# Side-chain swaps in an antibody Fv modelled against cobaltochelatase subunit CobS

Target, cobaltochelatase subunit CobS (residues unprefixed): MIKVAALTRKGFIAGDISSVMSPRTVIHWAENSQIFKDVGYSFRVTFLNKCDDVEKNTIAEYYQRCFGEDLPESLINIQI

Starting Fv (heavy chain H:, light chain L:, each numbered sequentially): VH: QVQLQESGAEVMKPGASVKISCKATGYTFTDHNMEWVKQRPGHGLEWIGEIIPPVGRTYYNEKFKGKATFTADTSSNTAYMQLSSLTSEDSAVYYCARDSGVLDYWGQGTTLTVSS VL: DIELTQSPATLSVTPGDSVSLSCRASQSVDDNLHWYQQKSHESPRLLIKYASTLQSGIPSRFSGSGSGTDFTLSINSVETEDFGMYFCQQNYASPLTFGGGTKLEIK

Folding the sequences together gives this model.
């Protein structure tokens, strides 16, 4: 989680994205991961979903780089 | 175009409860948190808390725990804030605001007046 | 709670003047500091996000700078529609907090 937050800050400074994962957001992500038992889904609902659409693939790649797996097409998100 | 439409002004008696609505249009309601903010003259802007609509997860400012309760109805794209046990200190303008990493769109405000 | 202190409380200027508004945080908020304008009887409007990024649709005479604890909103050549209240806000940590505001008024 901390590595993903560092990548978002680096990407923001470089001008690649317009969102930064704050300590508040990392704490919420960790709490939601414990509640939902799904780190990838929790990343989507806590941070990724509200990011700019054109930047979402870049931000999802930060997650994939740190966790070594693709974000699932969130079947849980589709339920809504 | 993103729009947040709040319910109309309310006049309430002390001890009552009120439910303020915030209807969202122009974006995917379940992609963004909904934030609630209180504004009184001389007290500035105070964050009340937020809700994550798809999952119903809520975060409250400790100052407003027990006062405010958030819900959301994803079938009508509407967020709600209930304020309980109203006192004159609850007289304020209440805003909903969309969270995109920042509060980028705000409702028009709901004026609440609590008087006997 | 992270306290945001804005100064000055009131700033009286003539249209065409350039001004700077200060926001100071009680602890570092990195770049998680945002600026809003609120005109009389209106909702707040986002001007600057993440200290220095201009929101879409906001005139280029507005700019932001700073990081950590000291932040500045600058208005180059104030126009008559710019008079009103200006608030800084942080979302680095819970609870979200706002500064007390700076009133920009006509001299």

All structures and binding changes here are computational predictions, untested by experiment.

## Design 1: arginine in place of L:Tyr50, glycine in place of L:Ser94

This design is predicted to bind far more weakly than the starting Fv, which remains the baseline. No reliable pose emerges. L:Tyr50 in CDR-L2 lies against Phe12, Ser19 and Val20, a partly nonpolar patch that probably suits a ring better than a charge. Glycine also removes the CDR-L3 hydroxyl that bonds to Arg24, so either swap could be responsible.

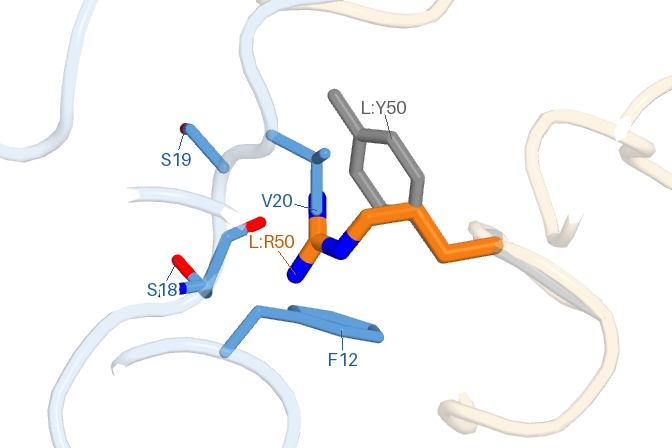
Arginine in place of L:Tyr50, overlaid on the earlier pose near Phe12, Ser18, Ser19 and Val20, with the old side chain gray, the new one orange and the target blue. Only one of the repeated predictions is pictured each time, with dashes for its possible hydrogen bonds; the discussion ignores those that don't recur across predictions.

## Design 2: serine in place of H:Asp31, lysine in place of H:Arg57

Predicted affinity falls steeply, and the complex cannot be modelled with confidence. In the baseline, H:Asp31 in CDR-H1 forms a salt bridge with Lys56, which serine cannot. H:Arg57 in CDR-H2 pairs with Glu31, hydrogen-bonds to Asn32 and rests on Ile35. Lysine keeps the charge but may lack the bonding geometry.

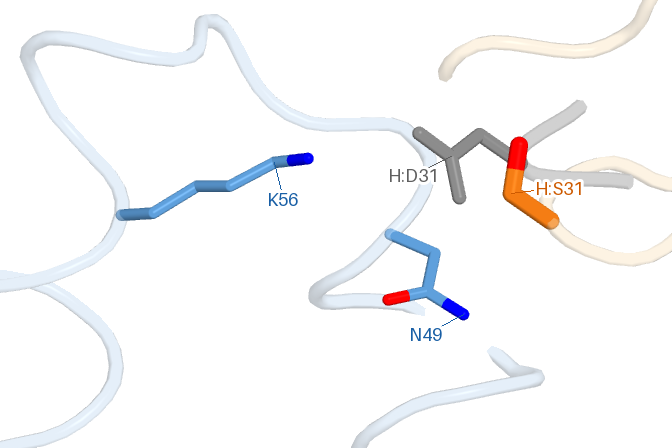
Serine in place of H:Asp31, with Asn49 and Lys56.

## Design 3: alanine in place of H:Pro54

The Fv is predicted to bind more tightly, and this design becomes the baseline. Neither residue at this CDR-H2 position touches the target consistently, so contacts do not explain the gain. Removing a proline may let the loop settle more favorably.

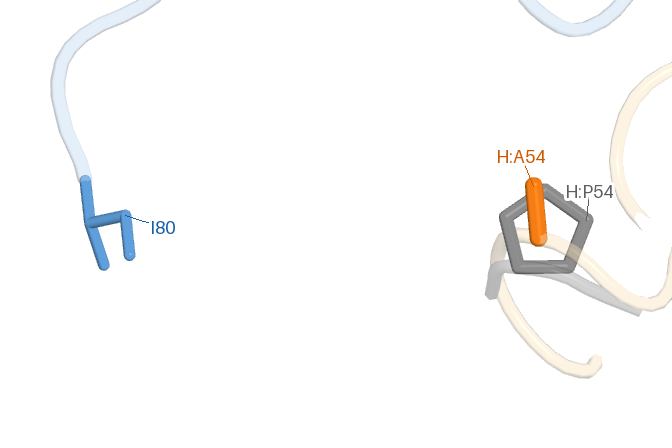
Alanine in place of H:Pro54, with Ile80.

## Design 4: tyrosine in place of H:Thr30, glutamate in place of L:Asp30, aspartate in place of L:Asn91

Predicted affinity is essentially unchanged, and the baseline stays. In CDR-L1, the longer glutamate turns what is now a marginal contact with Arg9 into a salt bridge. However, L:Asp91 in CDR-L3 loses the backbone hydrogen bond to Ser22, and H:Tyr30 in CDR-H1 gives up a faint contact with Asn49. Gains and losses may cancel.

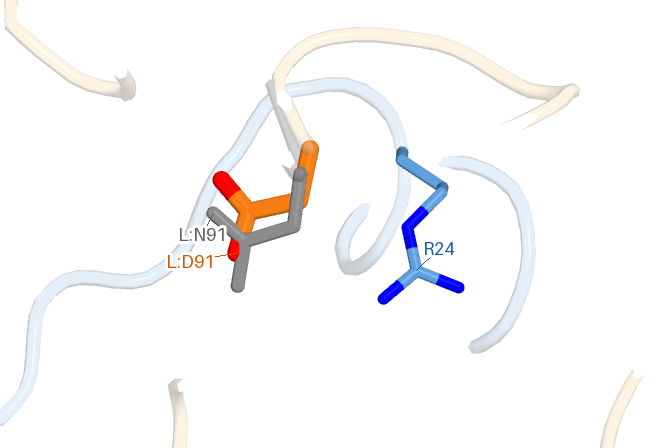
Aspartate in place of L:Asn91, with Arg24.

## Design 5: asparagine in place of H:Val55

This single CDR-H2 swap sharply lowers predicted affinity and is dropped. Valine sits against Phe36 and Tyr41, whereas asparagine keeps only Phe36. Elsewhere, L:Ser94 loses its packing against Arg24. A polar amide is probably a poor match for this aromatic surface.

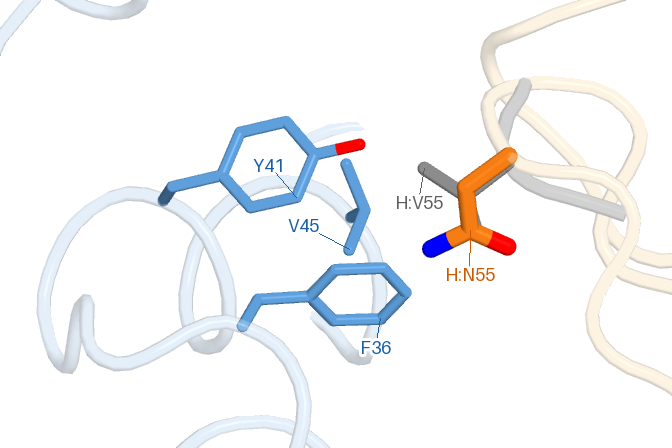
Asparagine in place of H:Val55, with Phe36, Tyr41 and Val45.

## Design 6: serine in place of H:Asp31, isoleucine in place of L:Tyr92

The pair is predicted to bind more weakly than the baseline. Serine preserves the Asn49 contact and the backbone bond to Lys50. Isoleucine, in CDR-L3, still meets Pro23 and bonds to the Arg24 backbone. Nearby, though, L:Asn91 loses its bond to Ser22 and L:Ser94 its packing on Arg24, suggesting that the loop shifts.

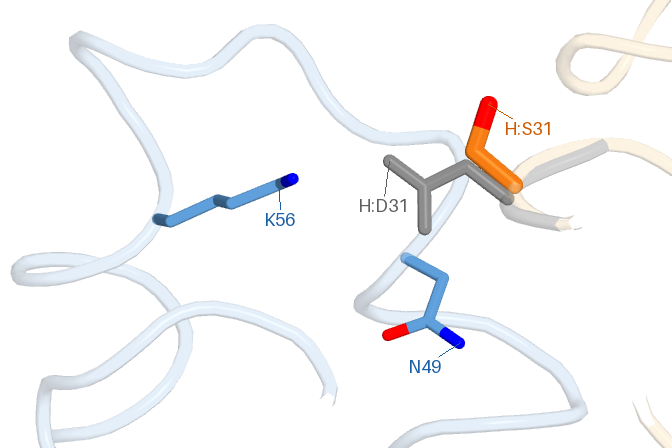
Serine in place of H:Asp31, beside Asn49 and Lys56.

## Design 7: tyrosine in place of L:Asn32

Predicted affinity holds about level, so the swap is not kept. Asparagine in CDR-L1 only grazes Ser22, while tyrosine covers Val20, Met21, Ser22 and Pro23 and hydrogen-bonds to the Met21 backbone. L:Ser94 again loses its packing on Arg24, which may offset the added surface.

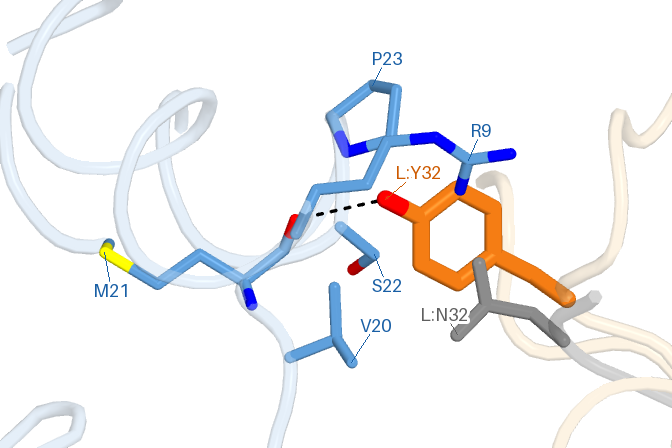
Tyrosine in place of L:Asn32, with Arg9 and Val20 through Pro23.

## Design 8: arginine in place of H:Tyr59, valine in place of L:Tyr92

Much weaker binding is predicted, with no dependable pose. The baseline has H:Tyr59 in CDR-H2 lying against His28 and hydrogen-bonding to Asn32, and L:Tyr92 against Pro23. Losing both rings plausibly removes support along this helix, although their shares cannot be separated.

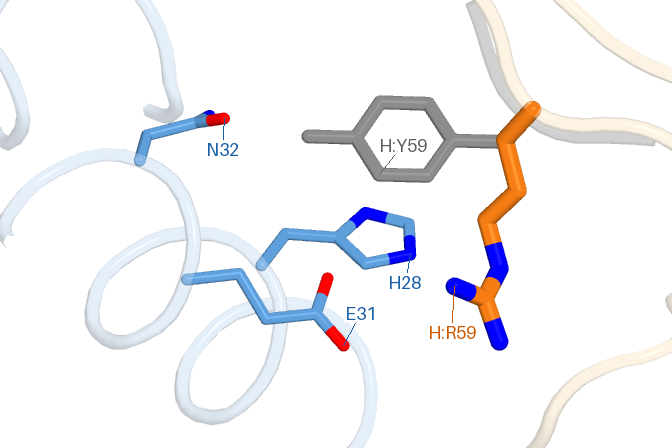
Arginine in place of H:Tyr59, overlaid on the earlier pose near His28, Glu31 and Asn32.

## Design 9: tryptophan in place of H:Asn33, proline in place of H:Arg57, lysine in place of H:Tyr59

Predicted affinity drops far below the baseline, and the docking is uncertain. The CDR-H2 swaps remove side chains that engage His28, Glu31, Asn32 and Ile35, and proline may distort the backbone. In CDR-H1, tryptophan could crowd a spot where asparagine just brushes Lys50.

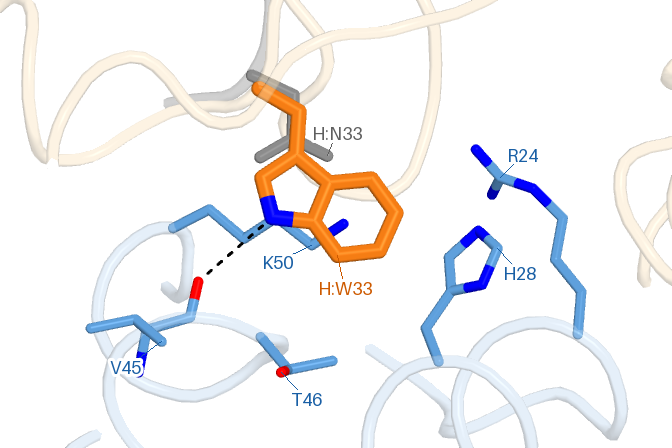
Tryptophan in place of H:Asn33, with Arg24, His28, Val45, Thr46 and Lys50.

## Design 10: glutamate in place of H:Asp31, aspartate in place of H:Glu50, glutamate in place of L:Asp31

This design is predicted to bind about as tightly as the baseline, which stays. H:Asp50 in CDR-H2 keeps the salt bridge to Arg24, and L:Glu31 in CDR-L1 keeps the one to Arg9. H:Glu31 reaches Lys56, a pairing absent from the current baseline, but also approaches the like-charged Asp53. L:Tyr50 gains contact with Ser19. These acidic positions appear tolerant of length changes.

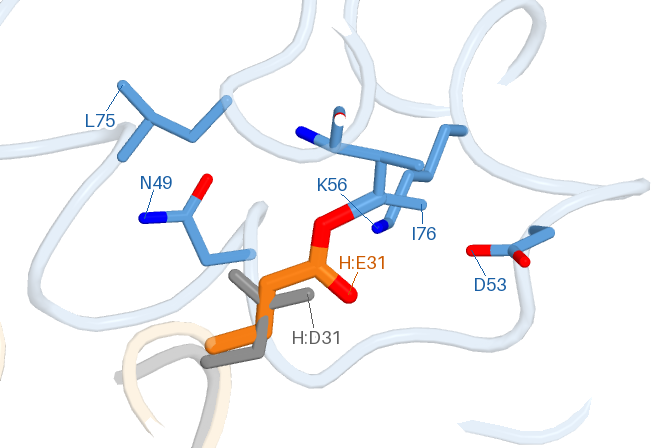
Glutamate in place of H:Asp31, with Asn49, Asp53, Lys56, Leu75 and Ile76.

## Design 11: glutamine in place of H:Arg57, isoleucine in place of L:Leu96

Little changes in predicted affinity, and neither swap is kept. Isoleucine in CDR-L3 lies against Arg24 as leucine does. Glutamine loses the Glu31 salt bridge and only skims Asn32 and Ile35, so the arginine's contacts seem less essential than they look.

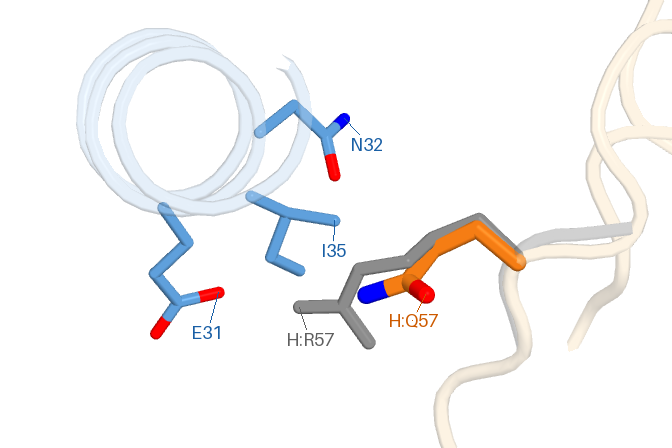
Glutamine in place of H:Arg57, with Glu31, Asn32 and Ile35.

## Design 12: lysine in place of H:Ser100

With this CDR-H3 swap alone, the Fv is predicted to bind far more weakly. Serine makes glancing contact with Ser19 and Lys50. Lysine gains a salt bridge to Asp52 but lies against Lys50, and the backbone bond between H:Asp31 and Lys50 disappears. Extra bulk and positive charge beside Lys50 probably cost more than the new pairing returns.

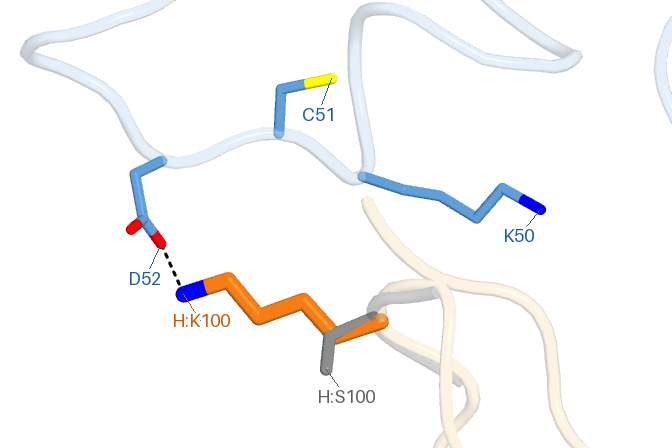
Lysine in place of H:Ser100, with Lys50, Cys51 and Asp52.

## Design 13: tryptophan in place of H:Asp31, serine in place of H:Arg57

Predicted affinity falls, leaving the baseline in place. Tryptophan retains the Asn49 contact and Lys50 backbone bond without adding anything. Serine still bonds to Asn32 but loses Glu31 and Ile35. Since design 11 tolerates losing the Glu31 pairing, the cause may instead be serine's small size or the missing acid at H:31.

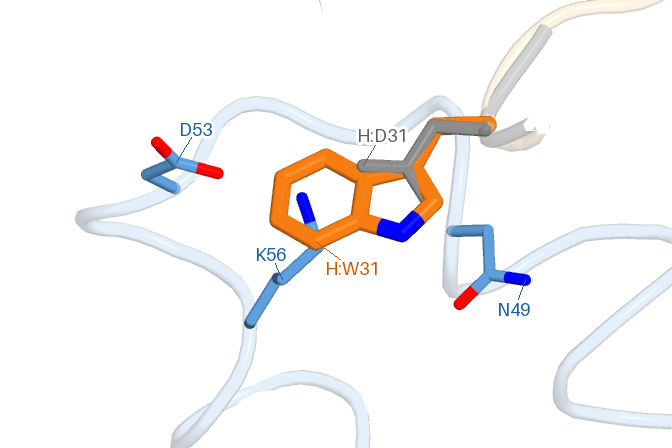
Tryptophan in place of H:Asp31, with Asn49, Asp53 and Lys56.

## Design 14: tyrosine in place of L:Asn32, leucine in place of L:Ala93, aspartate in place of L:Ser94

Predicted affinity rises, and all three swaps enter the baseline. Tyrosine again covers Val20 through Pro23 and bonds to the Met21 backbone. Leucine in CDR-L3 only brushes Pro23, Arg24 and Ile27. Aspartate keeps serine's packing on Arg24 while adding a salt bridge to it and a hydrogen bond to His28. Because tyrosine alone is neutral in design 7, aspartate is a plausible contributor, though it is not tested separately.

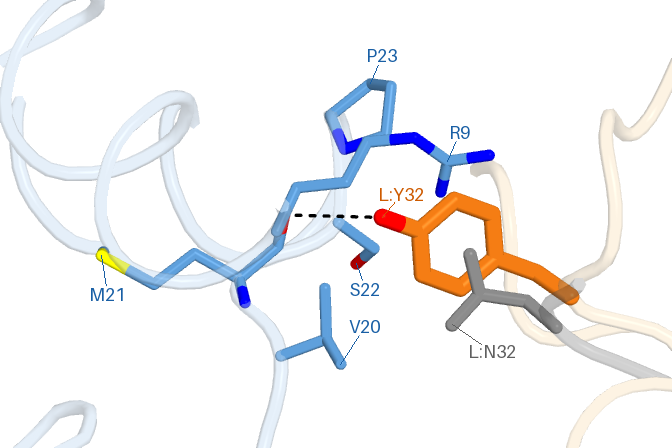
Tyrosine in place of L:Asn32, beside Arg9 and Val20 through Pro23.

## Design 15: phenylalanine in place of L:Tyr32, alanine in place of L:Leu93

The pair is predicted to bind more tightly and becomes the baseline. Phenylalanine covers the same stretch without the Met21 hydrogen bond, while L:Tyr50 gains a bond to the Val20 backbone. Restoring alanine sacrifices only faint contacts. The ring at L:32 thus seems to matter more than its hydroxyl, although either swap could supply the gain.

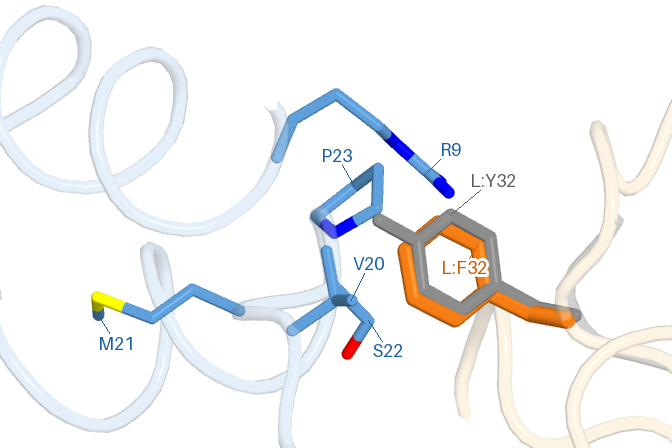
Phenylalanine in place of L:Tyr32, with Arg9 and Val20 through Pro23.

## Design 16: serine in place of H:Asn33, asparagine in place of H:Val55, tyrosine in place of L:Phe32

A large fall in affinity is predicted. Hydrogen bonds form from H:Ser33 to Lys50, H:Asn55 to Asn32 and L:Tyr32 to Met21, and H:Asp99 gains a salt bridge to Arg24. However, H:55 loses Tyr41 and Val45, L:Tyr50 loses its Val20 bond, and H:Asp31 leaves both Lys56 and the repulsive Asp53. The new polar contacts apparently cannot replace valine's packing.

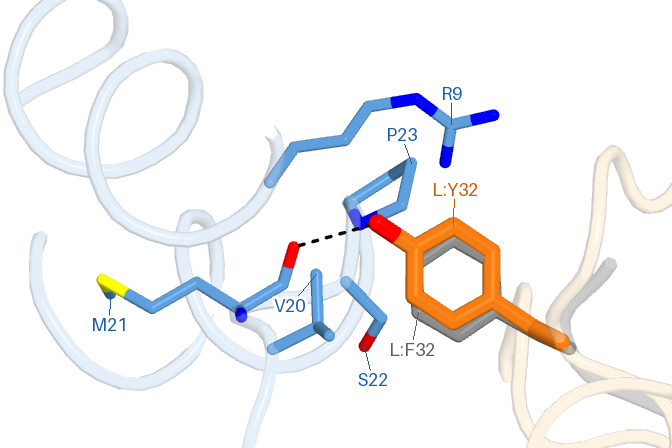
Tyrosine in place of L:Phe32, with Arg9 and Val20 through Pro23.

## Design 17: valine in place of H:Ile52, lysine in place of H:Asp99, alanine in place of H:Ser100

This design is predicted to bind much more weakly and yields no trustworthy pose. H:Ile52 in CDR-H2 and H:Ser100 touch the target only lightly, whereas H:Asp99 in CDR-H3 forms a salt bridge with Lys50. Reversing that charge is the likeliest cause, though it is not isolated.

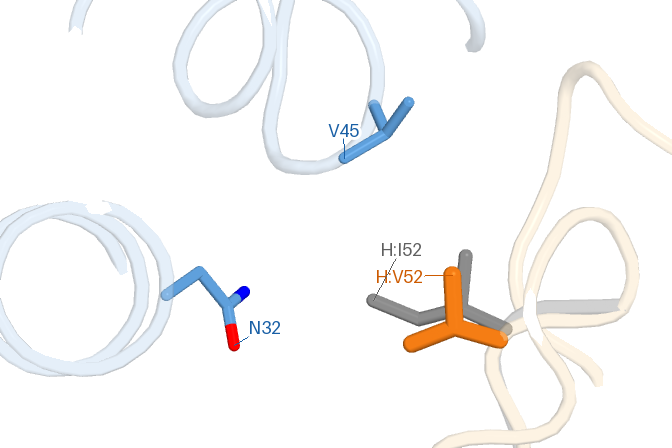
Valine in place of H:Ile52, overlaid on the earlier pose near Asn32 and Val45.

## Design 18: asparagine in place of H:Val55, tyrosine in place of L:Phe32

Predicted affinity falls sharply, and the baseline stands. Asparagine keeps Phe36 but loses Tyr41 and Val45. Tyrosine bonds to Arg9 and the Met21 backbone, while L:Tyr50 loses its Val20 bond and H:Asp31 moves away from Asp53. Design 5 points to asparagine as the main liability.

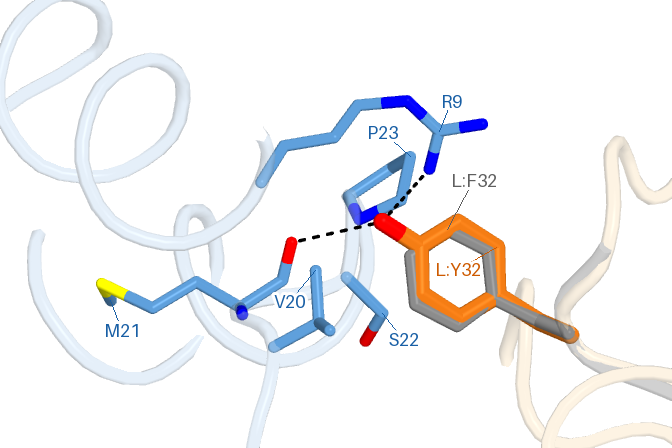
Tyrosine in place of L:Phe32, beside Arg9 and Val20 through Pro23.

## The final design and what CobS favors

Design 15 is the best overall, carrying alanine in place of H:Pro54, phenylalanine in place of L:Asn32 and aspartate in place of L:Ser94. It is predicted to bind far more tightly than the starting Fv, with moderate confidence in the modelled interface.

Final sequence: VH: QVQLQESGAEVMKPGASVKISCKATGYTFTDHNMEWVKQRPGHGLEWIGEIIPAVGRTYYNEKFKGKATFTADTSSNTAYMQLSSLTSEDSAVYYCARDSGVLDYWGQGTTLTVSS VL: DIELTQSPATLSVTPGDSVSLSCRASQSVDDFLHWYQQKSHESPRLLIKYASTLQSGIPSRFSGSGSGTDFTLSINSVETEDFGMYFCQQNYADPLTFGGGTKLEIK

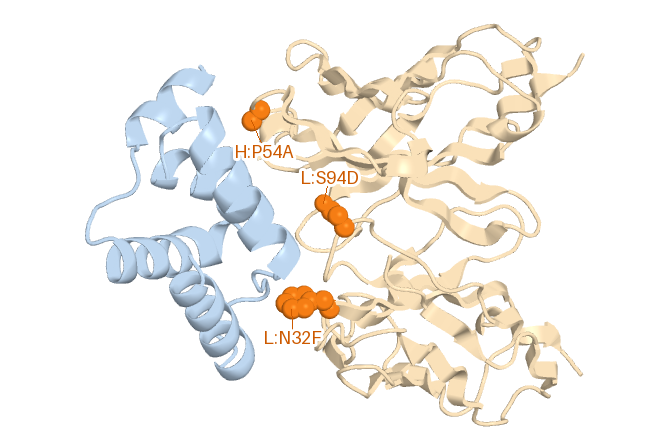
The final complex, with the target pale blue, the binder pale orange and side chains that differ from the start as orange spheres.

The predictions favor acids facing the target's basic residues: H:Glu50 and L:Asp94 at Arg24, H:Asp99 at Lys50, H:Asp31 at Lys56 and L:Asp31 at Arg9. They also favor nonpolar valine at H:55 against Phe36, Tyr41 and Val45, and alanine over proline at H:54. Aromatic rings appear to suit L:32 along Val20 through Pro23, L:50 at Phe12, L:92 at Pro23 and H:59 at His28, though this evidence comes mostly from combined swaps.

The predictions argue against asparagine at H:55, lysine at H:100 and, less directly, positive charge at H:99, H:59 or L:50. An added hydrogen bond or salt bridge is not expected to help when existing packing or backbone bonds are lost with it.